# Reading a Nanobody Interface, One Mutation at a Time

Our target is the DUF1659 domain-containing protein from *Shouchella shacheensis*, and our binder is a nanobody. Every structure and every verdict on binding here comes from computation, not from an experiment, so whether any of these designs really binds is unknown.

Target sequence: MTSKLPISTRLGLVMQAGFDEQDNPIVRRSSYAVQSDADLEQLLAVADVFRSLCSLPVTDVTLSENSYLMA

Starting design: QVQLQESGGGSVQAGGSLTLSCAASGYISSNMAIGWFRQAPGKENEGVAAITFGKAFMTYADSVKGRFTISRDNAKDTVYLRMNSLKPEDTAIYYCASVTRNPRTGARKTYWGQGTQVTVSS

Predicted starting complex, target first:
């Protein structure tokens, strides 16, 4: 029987921190460990709380998931 | 409207423990989240941990994972932050905060507590 075993799940905030000398956007990232069983509404609620710290505009909210494959 | 009140701050030696409380009142929804933040002198605010009130969903900053535990008591609308293995670097004013969304417009409003001081001596 095959299955998937979660290793980690991370909630990411991607922020724009202005531009460098070559007019490339400067991107800052924050990430937070989250439980693997979260639904999307919970993830967005938590992201709202953490973005309230940010003076920089949050351009993206990301979810990164990693798991073992089990046989 | 949401009102937040922190308590439980104080002084402790390095390696010690404290538990902070954040009592919420007013309109509390099932998808509401409360987060803990900290402000140390000369540093930017740092997000520490957050939890949702409905099905519990916990998040932690890497700097505190494994040492701090967030939990809640939905009957009391209270969120707790149990802080173990405290270090001098954890010294800060700790705030709780929540955000509500207007369901029609998507507009956000942030509610902050007044803060509680935690001091960790070496």

Numbering simply runs along each chain, without an antibody numbering scheme. How does the starting design sit? Its CDR2 reaches furthest across the target: binder F57 lies over target V34, Q35, A38, Q42, L43 and V46, while T59 rests against V34, V46 and F50, and K55 pairs its charge with D37. From CDR1, A33 touches A45 and V46. In CDR3, V99 sits against D48 and V49, R101 and R108 both form salt bridges with D48, and T110 meets S52. The framework helps too, with F37 against V49, F50 and L53, and D62 in a salt bridge with R10.

This is the first incumbent. Each design below changes the incumbent of its moment, and its mutations are kept only if it takes that place.

## 1. K55→S/V99→I

**Problem:** Is the K55→S/V99→I variant predicted to bind the target more strongly?

**Solution:** No, it is predicted to bind more weakly, and the incumbent stays. K55 brings a salt bridge with target D37 and a backbone hydrogen bond to Q42; V99 lies against D48 and V49. The variant's modelled pose is too uncertain to show what replaces them. Serine has no charge to offer D37, which may matter, but the two mutations came together and neither can be blamed alone.

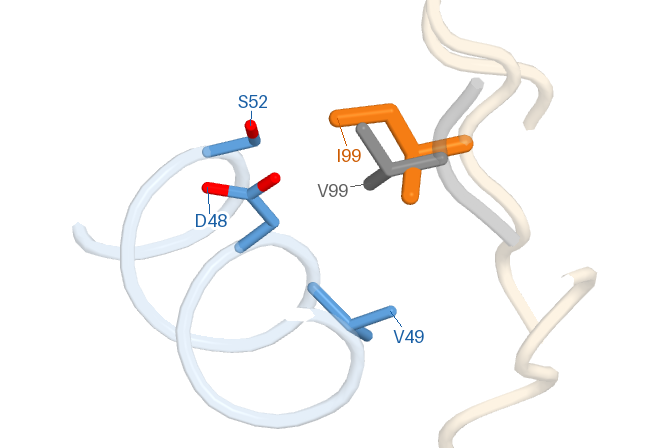
V99→I in close-up, old side chain gray and new one orange, with target residues D48, V49 and S52 in blue. Throughout, dashed lines are the polar contacts of just the one model drawn; only those that persist from model to model count as bonds in the text.

## 2. A33→Y/T59→D

**Problem:** Summarise the binding consequence of the A33→Y/T59→D variant for the target.

**Solution:** Much reduced binding, by prediction; the incumbent stays. A33 is a small side chain against target A45 and V46, and T59 sits among V34, V46 and F50. No reliable pose shows where the new residues go. An acid at 59 would probably suit those nonpolar neighbours poorly, though this pair cannot say how much each mutation costs.

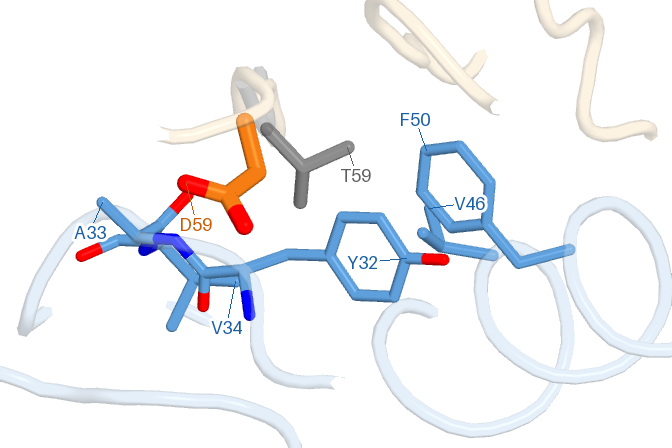
T59→D laid onto the earlier design's pose, with target residues Y32, A33, V34, V46 and F50.

## 3. R101→S/R108→Y

**Problem:** Tell me if R101→S/R108→Y compromises binding.

**Solution:** Yes, predicted binding is compromised, and the incumbent stays. Both arginines form salt bridges with target D48, although both also lie near R51, a like charge. The variant's contacts cannot be read with confidence. Still, neither serine nor tyrosine carries a positive charge, so losing the attraction to D48 is a plausible reason. The design does not tell us which arginine matters more.

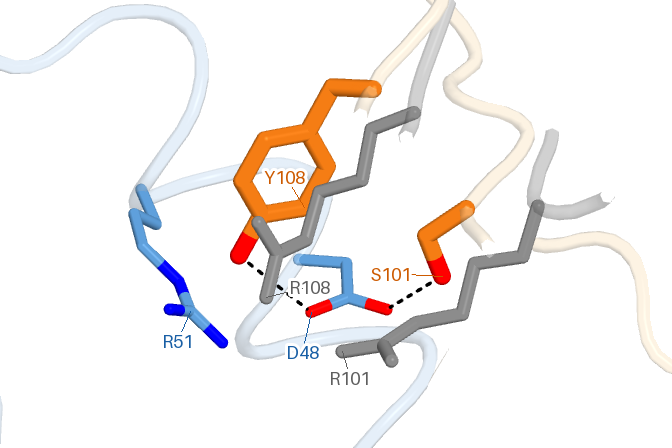
R108→Y and R101→S in close-up, with target residues D48 and R51.

## 4. V99→W

**Problem:** True or false: compared with the incumbent, V99→W changes predicted binding to the target very little.

**Solution:** False; predicted binding deteriorates, and the incumbent stays. This time position 99 is tested alone. Valine rests against target D48 and V49, whereas the tryptophan has no trustworthy modelled placement. Its much larger side chain may simply not fit where valine does.

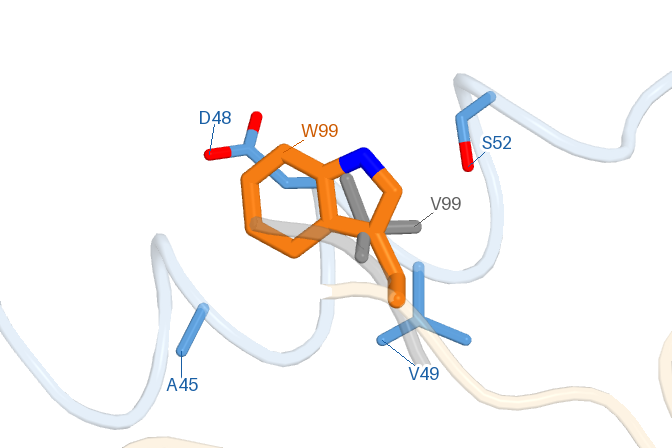
V99→W in close-up, with target residues A45, D48, V49 and S52.

## 5. F57→E/T110→L

**Problem:** I'm planning to introduce F57→E/T110→L. What happens to binding?

**Solution:** Binding is predicted to increase, and both mutations carry forward in a new incumbent. E57 gives up the broad reach of phenylalanine, touching target A38, D39 and Q42, and its side chain hydrogen-bonds to the backbone of D39. L110 keeps S52 and adds L53, a sensible match of nonpolar side chains. Elsewhere in the binder, N31 gains a hydrogen bond to Q42 and K55 a salt bridge with D39. The credit belongs to the pair until something separates them.

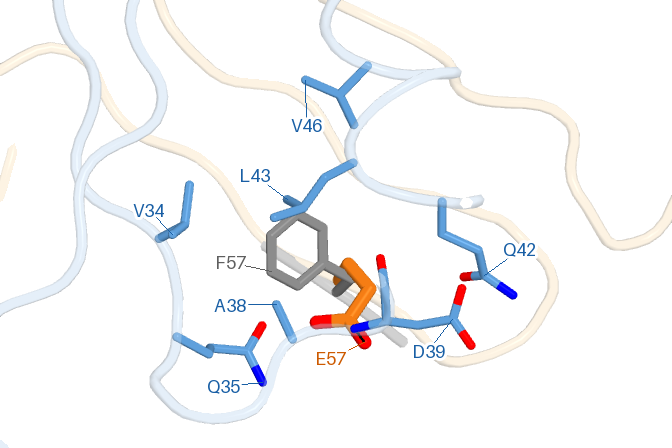
F57→E in close-up, with target residues V34, Q35, A38, D39, Q42, L43 and V46.

## 6. N31→Y

**Problem:** Is the N31→Y variant predicted to bind the target more strongly?

**Solution:** No, it is expected to bind more weakly, and the incumbent stays. In CDR1, N31 hydrogen-bonds to target Q42. Y31 loses that bond and lies against E41 instead. The likely reason is that the new contact does not repay the lost hydrogen bond.

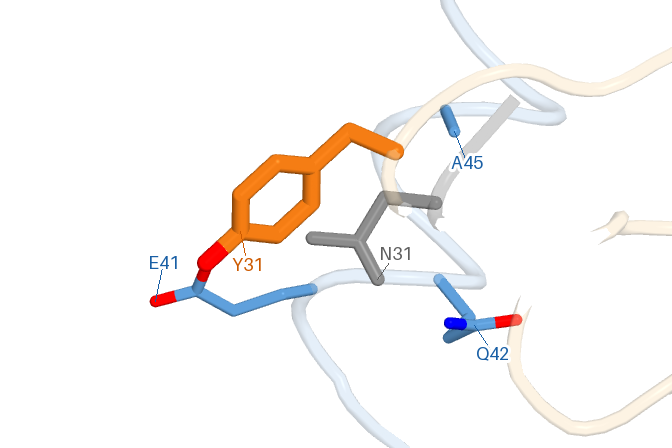
N31→Y in close-up, with target residues E41, Q42 and A45.

## 7. E57→F

**Problem:** Summarise the binding consequence of the E57→F variant for the target.

**Solution:** Reduced binding, according to the model; the incumbent keeps E57. This restores the original residue while L110 stays, so it isolates position 57. F57 again covers target V34, Q35, A38, Q42, L43 and V46. But the hydrogen bond to D39's backbone goes, and so do N31's bond to Q42 and K55's salt bridge with D39. Those lost polar contacts probably outweigh the wider coverage.

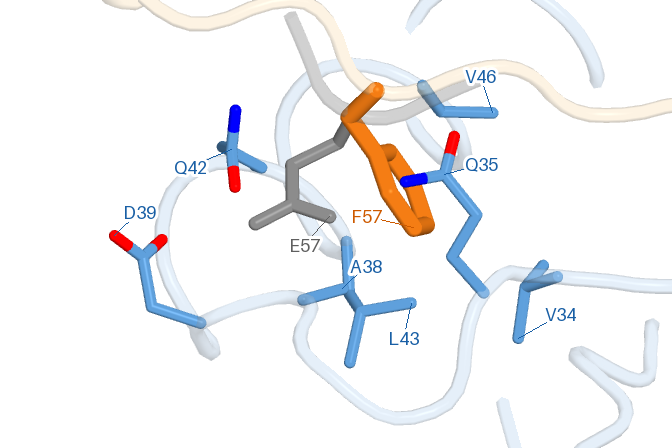
E57→F in close-up, with target residues V34, Q35, A38, D39, Q42, L43 and V46.

## 8. A97→S/R108→A

**Problem:** Tell me if A97→S/R108→A compromises binding.

**Solution:** Yes, it is predicted to compromise binding, and the incumbent stays. Position 97, in CDR3, makes only marginal contact with the target before and after. R108 does more, with a salt bridge to D48, while A108 has no lasting contact. The missing charge is the likelier cause, even though its removal also takes a like charge away from R51. The pairing leaves some doubt.

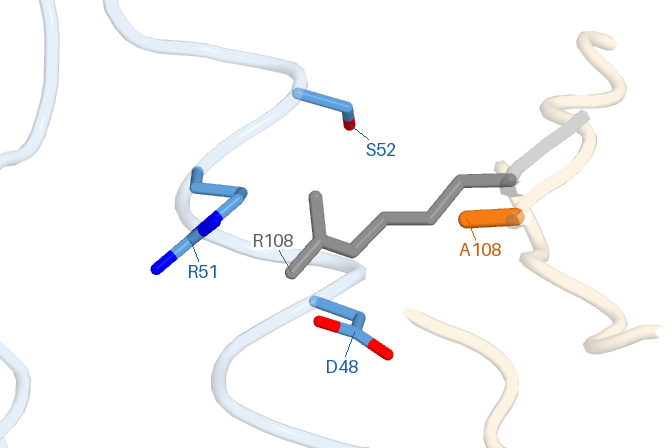
R108→A in close-up, with target residues D48, R51 and S52.

## 9. V99→Q

**Problem:** True or false: compared with the incumbent, V99→Q changes predicted binding to the target very little.

**Solution:** False; predicted binding deteriorates badly, and the incumbent stays. Q99 keeps D48 and gains a hydrogen bond to target S52, but it loses V49. R101's salt bridge with D48 disappears as well, along with R108's packing there. A polar side chain is probably a poor substitute for valine beside V49.

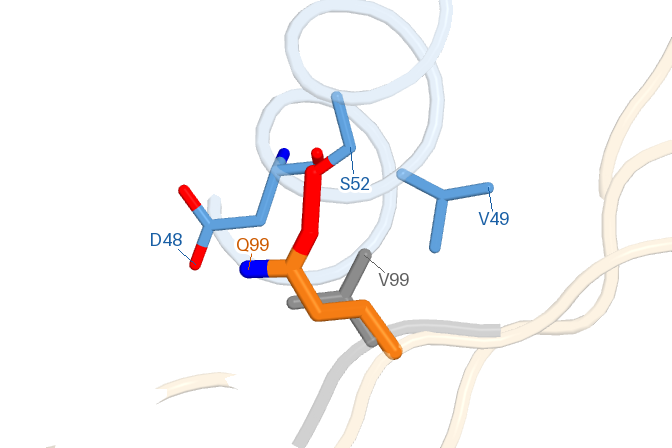
V99→Q in close-up, with target residues D48, V49 and S52.

## 10. V99→I/R101→Y

**Problem:** I'm planning to introduce V99→I/R101→Y. What happens to binding?

**Solution:** Binding is predicted to decrease sharply, and the incumbent stays. V99 touches target D48 and V49, and R101 forms a salt bridge with D48. The new contacts cannot be read from so unsure a pose. Tyrosine lacks arginine's positive charge, which may hurt opposite D48, but the share owed to isoleucine remains unknown.

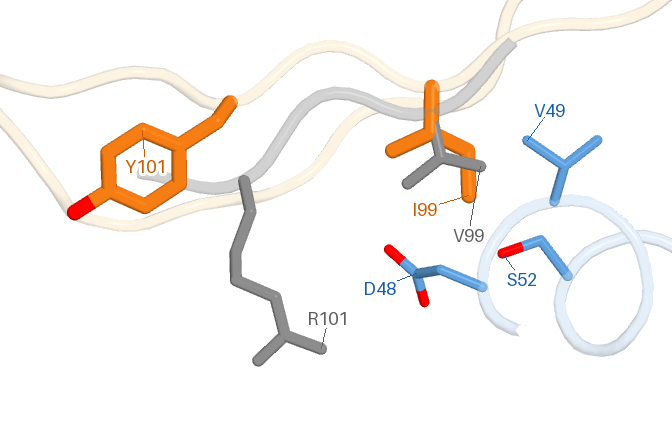
V99→I and R101→Y in close-up, with target residues D48, V49 and S52.

## 11. E57→V

**Problem:** Is the E57→V variant predicted to bind the target more strongly?

**Solution:** Yes, it is predicted to bind far more strongly, and V57 carries forward in a new incumbent. The side chain lies against target A38, Q42 and L43, giving up E57's hydrogen bond to D39's backbone. A56 gains a backbone hydrogen bond to Q35, while K55 loses its own to Q42. A compact nonpolar residue plausibly suits A38 and L43, but the mixed gains and losses do not fully explain so large a change.

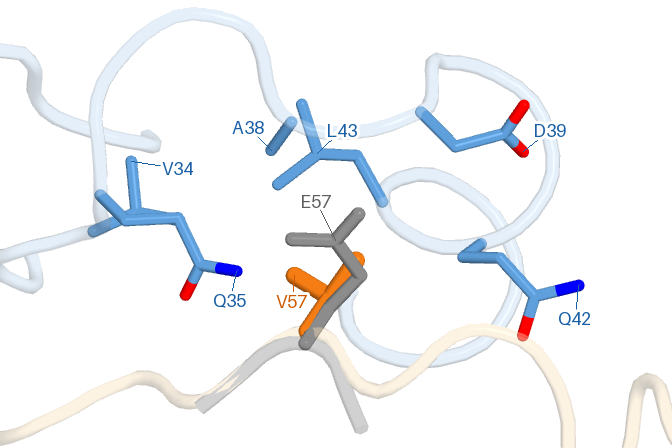
E57→V in close-up, with target residues V34, Q35, A38, D39, Q42 and L43.

## 12. A33→Y

**Problem:** Summarise the binding consequence of the A33→Y variant for the target.

**Solution:** Greatly reduced binding, by prediction; the incumbent stays. Here the tyrosine seen in the second design stands alone. A33 fits closely against target A45 and V46, and the model offers no dependable position for Y33. The obvious suspect is size: a bulky ring replaces one of the smallest side chains.

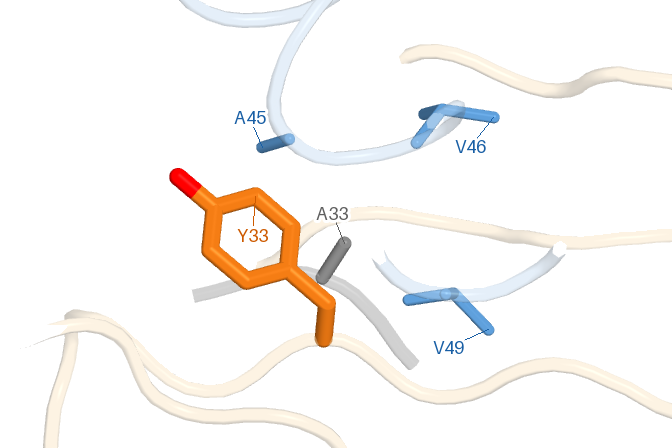
A33→Y in close-up, with target residues A45, V46 and V49.

## 13. A56→G

**Problem:** Tell me if A56→G compromises binding.

**Solution:** No, predicted binding is intact, about level with the incumbent, which stays as it was. The backbone hydrogen bond from position 56 to target Q35 is no longer seen, but K55 regains its backbone hydrogen bond to Q42. One exchange may roughly offset the other.

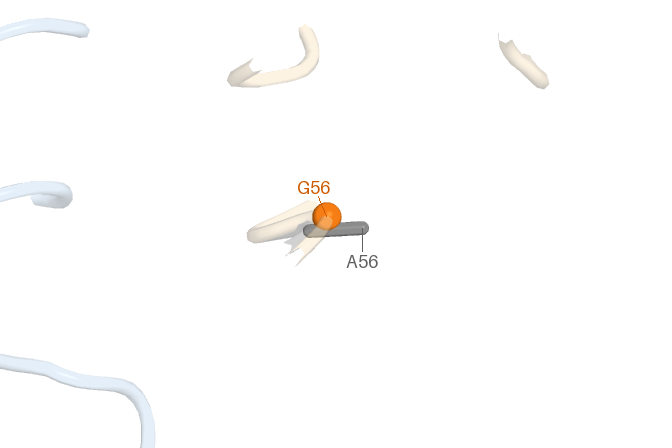
A56→G in close-up, where no target residue is near enough to be drawn.

## 14. T59→S/V99→Y

**Problem:** True or false: compared with the incumbent, T59→S/V99→Y changes predicted binding to the target very little.

**Solution:** False; predicted binding deteriorates severely, and the incumbent stays. Y99 still lies against target D48 and V49, just as valine does. S59, however, makes only faint contacts where T59 rests on V34 and V46. N31 also loses its hydrogen bond to Q42, and A33 and A50 lose V46. The damage spreads beyond the mutated positions, and the contacts do not show which mutation starts it.

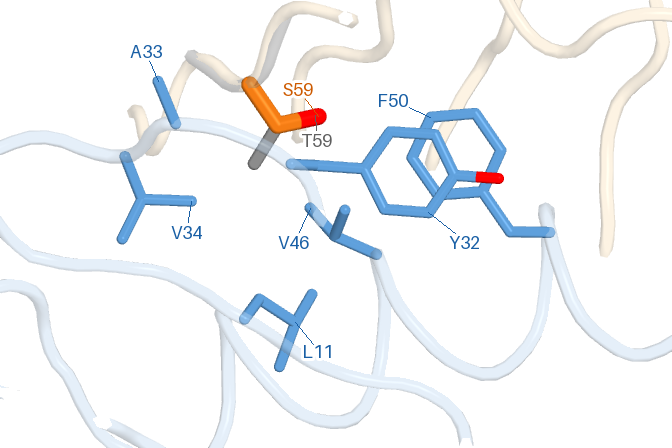
T59→S in close-up, with target residues L11, Y32, A33, V34, V46 and F50.

## 15. A56→G/T59→A

**Problem:** I'm planning to introduce A56→G/T59→A. What happens to binding?

**Solution:** Binding is predicted to increase, and both mutations carry forward in a new incumbent. A59 gives up target V34 and V46 but rests on F50, a nonpolar pairing that may help. G56 keeps the backbone hydrogen bond to Q35, K55 regains its own to Q42, and M58 now lies against Q35. Since A56→G alone changes little, the gain seems to need T59→A, by itself or in combination; T59→A is never tried alone.

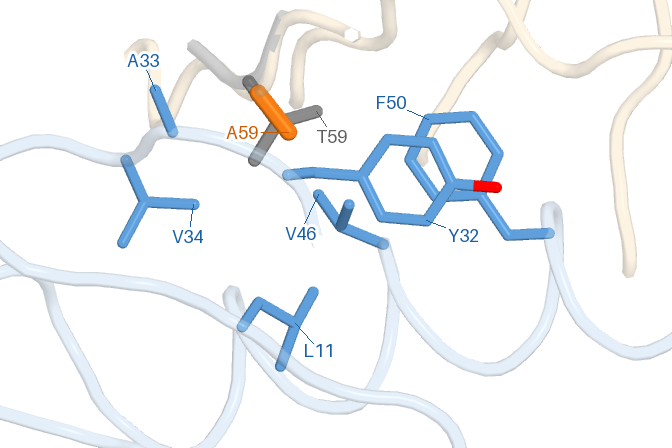
T59→A in close-up, with target residues L11, Y32, A33, V34, V46 and F50.

## 16. R101→K

**Problem:** Is the R101→K variant predicted to bind the target more strongly?

**Solution:** No, it appears comparable in the model, and the incumbent keeps R101. Arginine forms a salt bridge with target D48; lysine only grazes that residue. Lysine does keep the positive charge, which may be why so little changes.

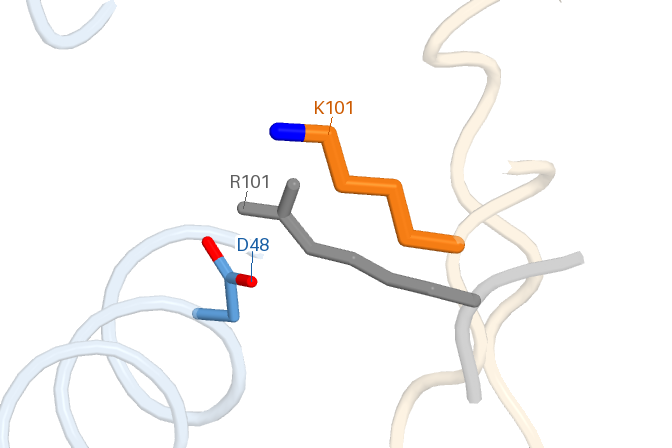
R101→K in close-up, with target residue D48.

## The final design

The overall best is the incumbent from the fifteenth design, carrying A56→G, F57→V, T59→A and T110→L. It is predicted to bind far more strongly than the starting design.

Final sequence: QVQLQESGGGSVQAGGSLTLSCAASGYISSNMAIGWFRQAPGKENEGVAAITFGKGVMAYADSVKGRFTISRDNAKDTVYLRMNSLKPEDTAIYYCASVTRNPRTGARKLYWGQGTQVTVSS

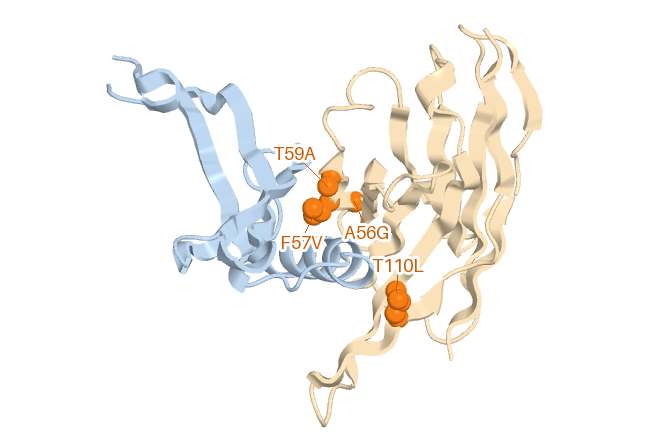
The whole final complex, target pale blue and binder pale orange, with the side chains that differ from the start as orange spheres.

## What this target wants from a binder

What should we take away? The target offers a largely nonpolar surface, with charged D48 and D39 and polar Q42 around it, and the predictions favor a binder that respects both characters.

In CDR2, they favor a compact nonpolar side chain at 57, against A38 and L43: valine outranks glutamate, which outranks phenylalanine. At 59, small and nonpolar alanine looks promising beside F50, though it arrived with glycine at 56; avoid an acid there, with the caution that aspartate was tried only alongside another mutation. Keeping K55 seems prudent, since it pairs with D39, but its one replacement was also part of a pair.

In CDR1, keep 33 small, because tyrosine alone is costly, and keep N31 for its hydrogen bond to Q42.

In CDR3, keep valine at 99. Tryptophan and glutamine each lose ground alone, while isoleucine and tyrosine fail only in company. Positive charge at 101 and 108 suits D48: lysine is tolerated at 101, and every uncharged replacement at either position belongs to a weaker design, though always a paired one. Leucine at 110 fits beside L53, but its separate contribution is untested.

Finally, notice that more contact is not always better. F57 touches more of the target than V57 does, yet the predictions favor V57.